Interviewer: The target is transcription elongation factor GreA from Pseudomonadota: MIDVTKMPNNGRVIFGATVTVLNLDSDEEQTYRIVGDDEADFKQNLISVNSPIARGLIGKEEDDVVVIKTPGGEVEFEVIKVEYL

The starting nanobody, numbered sequentially, is: EVQLQASGGGFVQPGGSLRLSCAASGSTSNIYGIGWFRQAPGKEREFVSAITNGRKVVSYYADSVKGRFTISRDNSKNTVYLQMNSLRAEDTATYYCAPYRPWLDDGRPAYWGQGTQVTVSS

Designer: All structures and binding outcomes here are computed predictions, not measurements.

Interviewer: The first candidate carries R55→L, R101→Y and L104→V. R55's backbone hydrogen-bonds to target E28, R101 touches target F42, and L104 meets target Y32, F42 and I47. Should it bind worse than the starting template?

Designer: Yes, far worse, by prediction. No reliable pose emerges, and the loss cannot be assigned to any one mutation.

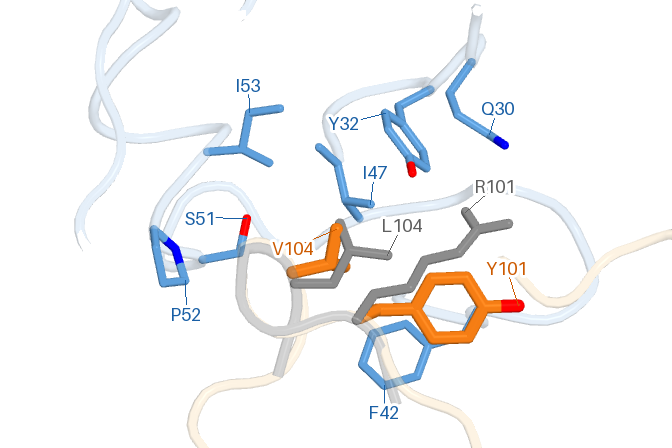
L104→V and R101→Y (old side chains gray, new orange) with target Y32, F42 and I47 (blue). These views use one predicted model apiece and draw its polar contacts as dashes; the description keeps to bonds found in a majority of the models.

Interviewer: Binder G54 grazes target E28, and D106 rests against target P52. Would G54→H with D106→T make the binder better?

Designer: Probably not; predicted binding is worse. The pose is too uncertain to show why.

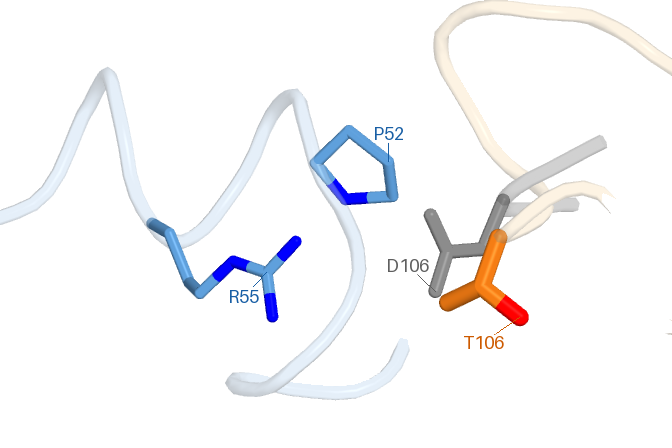
D106→T with target P52 and R55.

Interviewer: Binder K56 touches target S26 and forms a salt bridge with target D27, while Y100 skims target P71. Does K56→A with Y100→F weaken or strengthen the association?

Designer: It is predicted to weaken it. Losing the charge pair may matter, but the pose is unresolved and Y100 also changes.

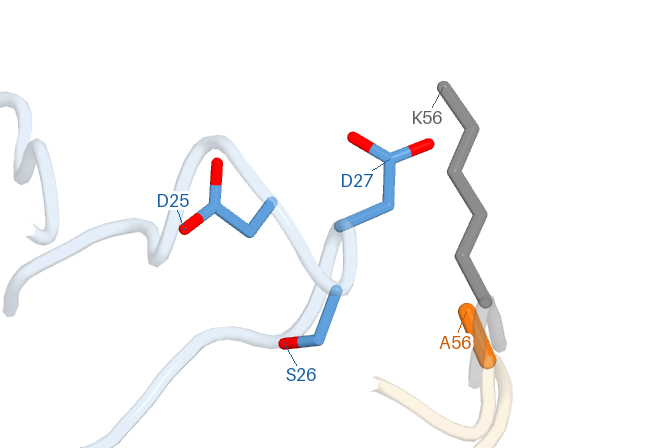
K56→A with target D25, S26 and D27.

Interviewer: Binder T52 brushes target S26. In CDR3, W103 hydrogen-bonds to target Y32, pairs backbones with target I53, and nestles against target I53, V75 and F77. Would T52→H with W103→L help or hurt?

Designer: Hurt badly, the prediction says, leaving no dependable pose. Leucine lacks tryptophan's broad ring and side-chain hydrogen-bond donor, a plausible cost, though T52→H may contribute.

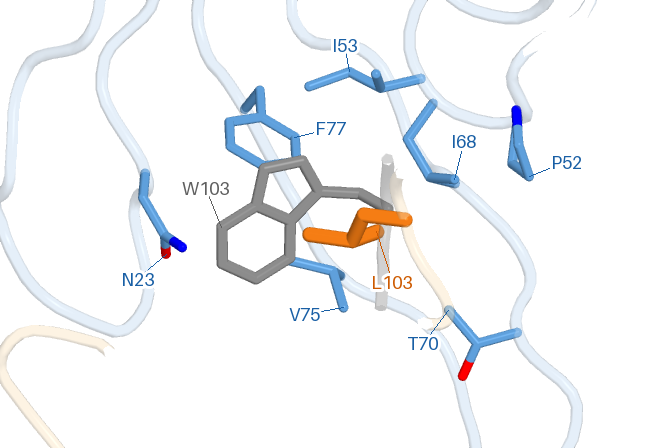
W103→L with target I53, V75 and F77.

Interviewer: G54→P and D106→Y change the residues beside target E28 and P52. Claim: this candidate binds better than the template. Agree or disagree?

Designer: Disagree; it is expected to bind worse. Its placement is uncertain. Proline might restrict CDR2, or tyrosine might fit poorly.

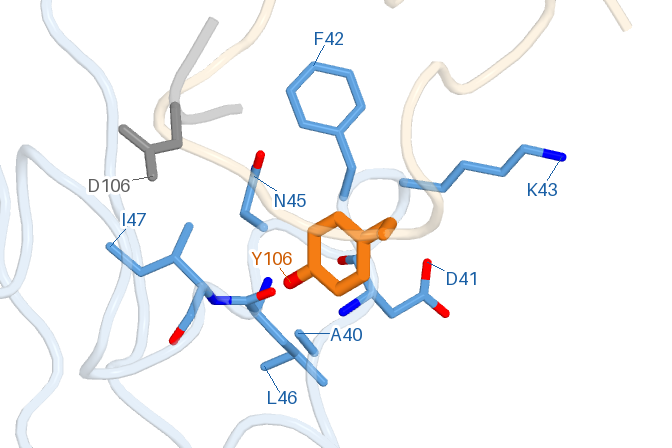
D106→Y laid onto the template's pose, with target D41, F42 and I47.

Interviewer: In CDR2, V58 lies against target loop residues D25 and S26. Does V58→Y weaken binding?

Designer: Yes, in the model it does. There is no trustworthy pose, but a large ring may crowd that loop.

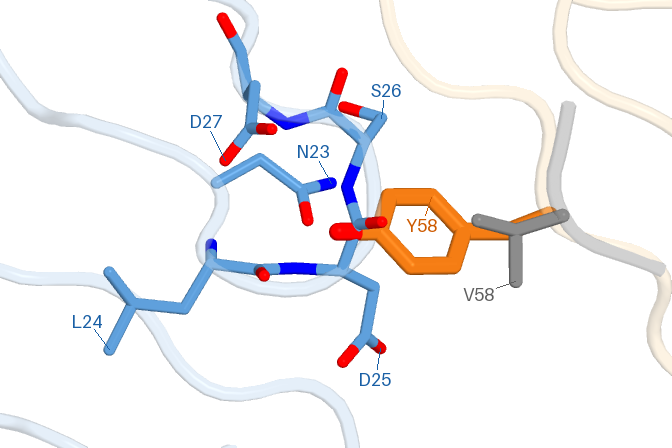
V58→Y laid onto the template's pose, with target D25 and S26.

Interviewer: Consider S29→F, R55→Y and L104→I. S29 has no steady target contact, R55's backbone bonds to target E28, and L104 meets target Y32, F42 and I47. Should this candidate bind worse?

Designer: No, it is predicted to bind better, and becomes the template. Y55 keeps the backbone bond, lies against target E28 and hydrogen-bonds to target D27's backbone. I104 touches target Y32 and I47, while F29 makes no lasting contact. Binder P99 now meets target F42, and R101 bonds to target N45. The added contacts may explain the gain, but no mutation is isolated.

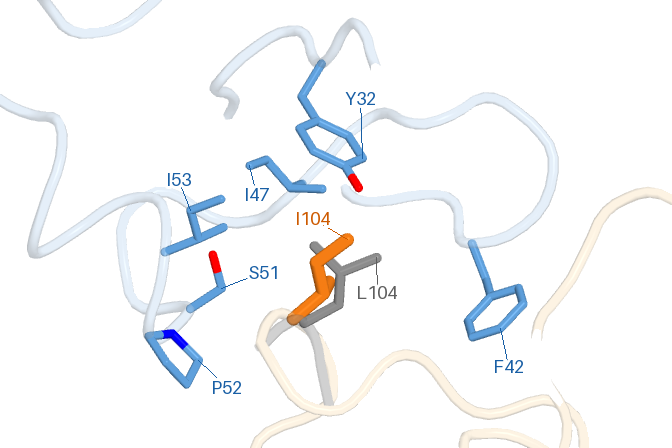
L104→I with target Y32, F42 and I47.

Interviewer: Binder R101 leans on target F42 and hydrogen-bonds to its backbone and to target N45. Would R101→I make the binder better?

Designer: Probably, yes; predicted binding improves, and I101 joins the template. It still touches target F42, and K56 gains a backbone bond to target E28. Binder P99 and D105 lose target F42, and D106 loses target P52. A compact nonpolar side chain seems to suit the phenyl ring well enough to outweigh arginine's hydrogen bonds.

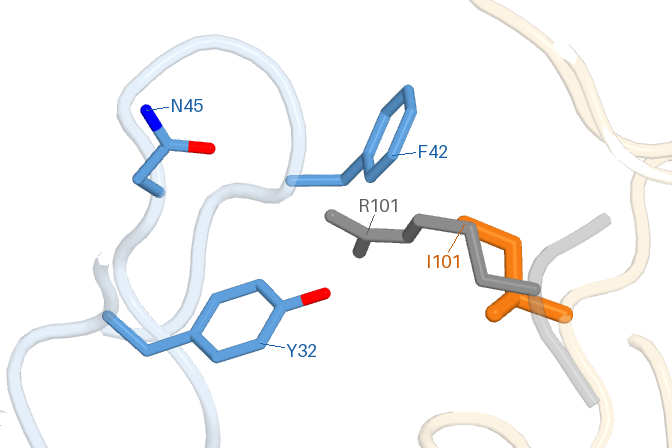
R101→I with target Y32, F42 and N45.

Interviewer: Binder Y55 contacts target E28, I104 touches target Y32, and W103 spans target Y32, I53, V75 and F77. Do Y55→K, W103→N and I104→L together weaken or strengthen the association?

Designer: They weaken it greatly in the prediction, with no clear pose. Small, polar asparagine probably suits that hydrophobic patch poorly, though it is not the only change.

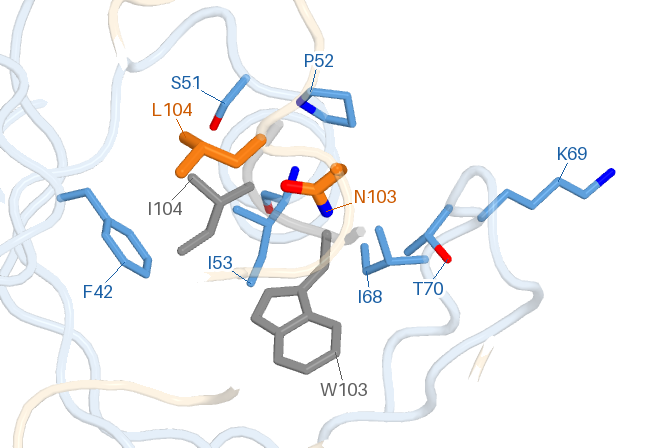
W103→N and I104→L with target F42, I53 and T70.

Interviewer: Binder Y32 touches target F42, K56 engages target S26, D27 and E28, and W103 occupies the patch around target I53. Would Y32→L, K56→H and W103→I help or hurt?

Designer: Hurt severely, as modelled, and the pose shifts. L32 touches target F42 and K43, and H56 moves to target Q30. I103 keeps its contacts with target I53 but loses target Y32, V75 and F77, while Y55 leaves target E28. Disruption of both CDR2 and CDR3 probably contributes.

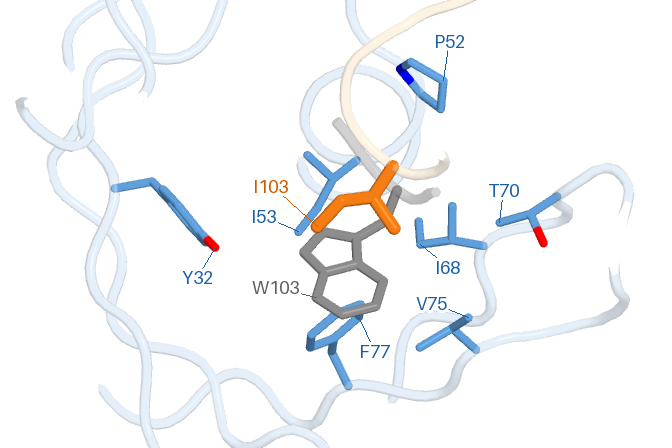
W103→I with target Y32, I53, V75 and F77.

Interviewer: Binder K56 and D106 form salt bridges with target D27 and R55 respectively, and Y100 grazes target P71. Claim: K56→R, Y100→L and D106→N make a better binder. Agree or disagree?

Designer: Disagree; computed binding is far worse. Asparagine removes a charge partner for target R55, but without a settled pose the cause stays open.

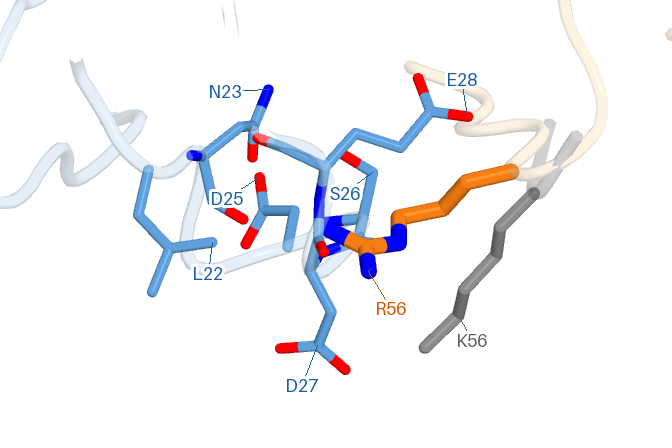
K56→R laid onto the template's pose, with target S26, D27 and E28.

Interviewer: Binder I31 skims target F42 and K43, binder Y32 rests on target F42, and Y100 brushes target P71. Does combining I31→V, Y32→H and Y100→K weaken binding?

Designer: Yes, sharply, according to the prediction. No convincing pose results. Either tyrosine might support the binding loops in ways the contacts do not reveal.

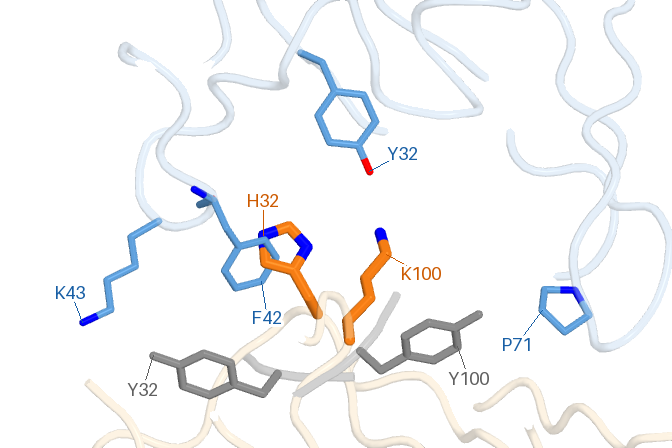
Y100→K and Y32→H laid onto the template's pose, with target F42, K43 and P71.

Interviewer: Take V58→F, D105→E and D106→E. V58 touches target D25 and S26, D105 grazes target P52, and D106 pairs with target R55. Should this candidate bind worse?

Designer: Yes, it is predicted to fall below the template. F58 keeps valine's neighbours, E105 meets target P52, and E106 trades the salt bridge for contact with target F42. Binder Y32 gains a hydrogen bond to target Q30, while Y60 loses one to target D25. The lost polar contacts or extra bulk at 58 could be responsible.

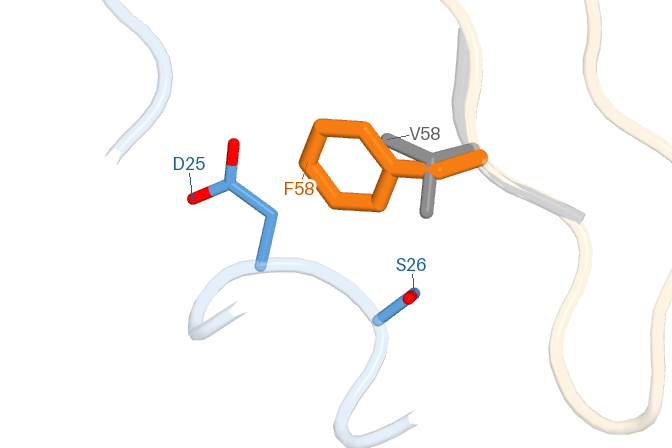
V58→F with target D25 and S26.

Interviewer: Binder Y55 lies against target E28 and bonds to it through the backbone, while I101 touches target F42. Would Y55→R with I101→A improve the binder?

Designer: Probably not; modelled binding looks worse. R55 in the binder keeps only the backbone bond. A101 still reaches target F42, but offers less nonpolar surface. Either reduction in packing might matter.

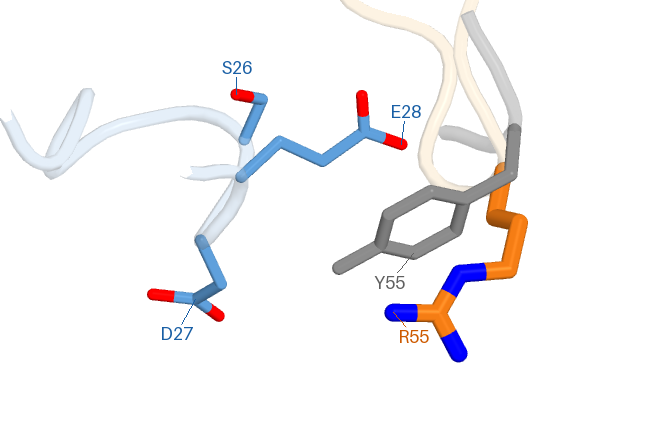
Y55→R with target S26, D27 and E28.

Interviewer: Binder I31 only brushes target F42 and K43, and Y55 holds target E28. Does I31→L with Y55→T weaken or strengthen the association?

Designer: It strengthens the predicted association, so both enter the template. L31 makes no steady contact. T55 touches target E28 without the backbone bond, and binder Y32 now packs against and hydrogen-bonds to that glutamate. K56 loses its bond to target E28, and V58 and Y60 lose target D25. Smaller threonine may make room for binder Y32, though L31 could also reposition CDR1.

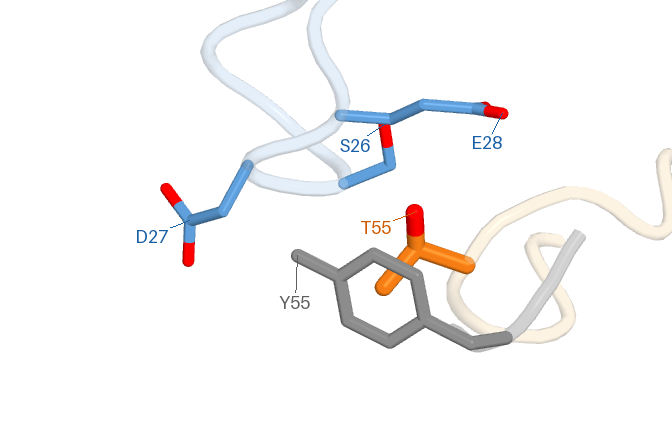
Y55→T with target S26, D27 and E28.

Interviewer: Binder W103 still bonds to target Y32 and I53 and covers target V75 and F77. Would W103→M alone help or hurt?

Designer: It is expected to hurt greatly, and no reliable pose remains. Methionine is hydrophobic too, so the site probably needs the indole's shape, its hydrogen bond, or both.

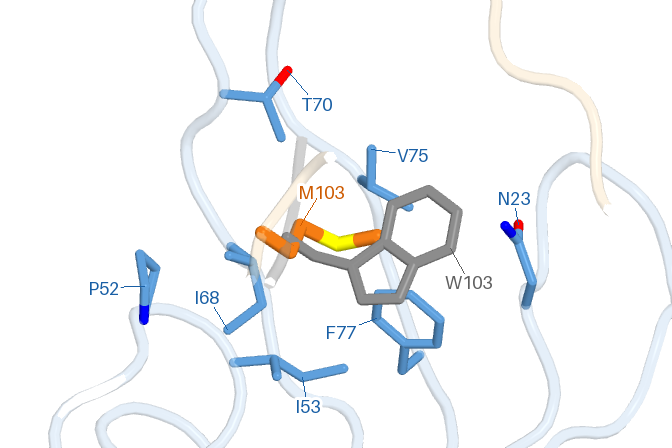
W103→M with target I53, V75 and F77.

Interviewer: Binder Y32 bonds to target E28 and touches both it and target F42. Claim: Y32→V beats the template. Agree or disagree?

Designer: Disagree; predicted binding is worse. V32 retains target F42 but loses target E28, probably because it lacks tyrosine's reach and hydroxyl.

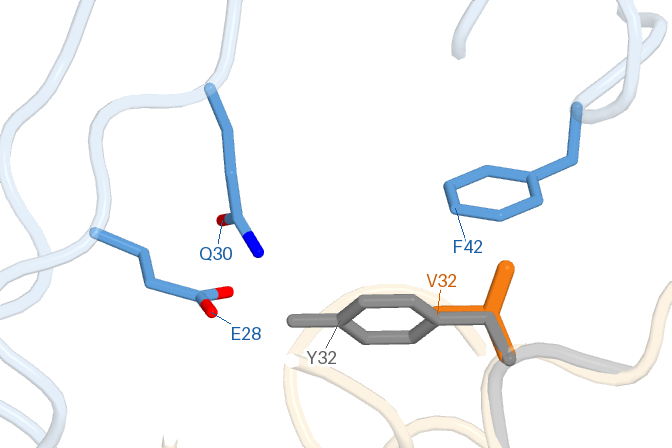
Y32→V with target E28, Q30 and F42.

Interviewer: Binder V58 touches target S26, and P102 sits against target T70. Does V58→I with P102→Y weaken binding?

Designer: Yes, the computed loss is large, and the pose is undetermined. Proline may shape CDR3 to position W103, but its effect is not separated from that of V58→I.

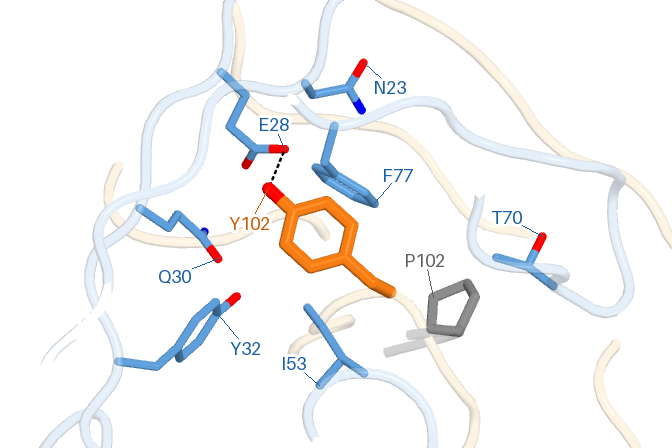
P102→Y with target Y32, I53 and T70.

Interviewer: Which design comes out best overall?

Designer: The template carrying S29→F, I31→L, R55→T, R101→I and L104→I. It has a confidently modelled interface and is predicted to bind far better than the start: EVQLQASGGGFVQPGGSLRLSCAASGSTFNLYGIGWFRQAPGKEREFVSAITNGTKVVSYYADSVKGRFTISRDNSKNTVYLQMNSLRAEDTATYYCAPYIPWIDDGRPAYWGQGTQVTVSS

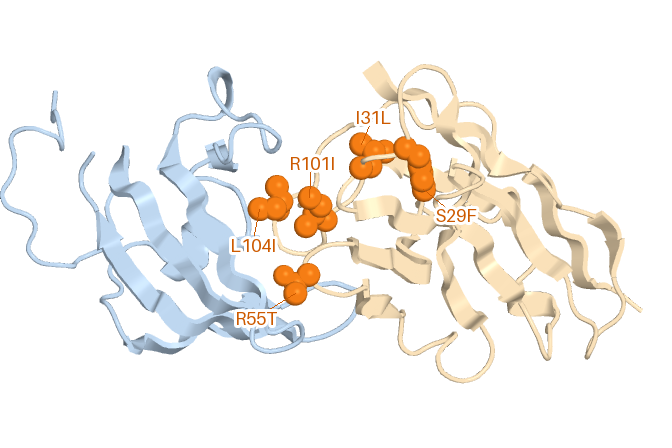
The final complex, with the target pale blue, the binder pale orange and side chains that differ from the start as orange spheres.

Interviewer: What does this target want from a binder?

Designer: The predictions favor a hydrophobic CDR3 built around W103, which covers target I53, V75 and F77 and hydrogen-bonds to target Y32. They prefer isoleucine to arginine at 101, against target F42. Alongside, P102 meets target T70, I104 meets target Y32 and F42, and D106 meets target P52, though none is tested alone.

They also favor a tyrosine at binder position 32, spanning target E28 and F42, and a compact valine at 58 beside target S26. Binder T55 and K56 line the target's S26 to E28 stretch, while framework F47 and Y60, never varied, touch target P71, G72 and V75.

The predictions argue most strongly against replacing W103, since every candidate without it fares far worse. They also discourage shortening binder Y32, placing an aromatic ring at 58 and, less certainly, changing K56, Y100, P102 or D106.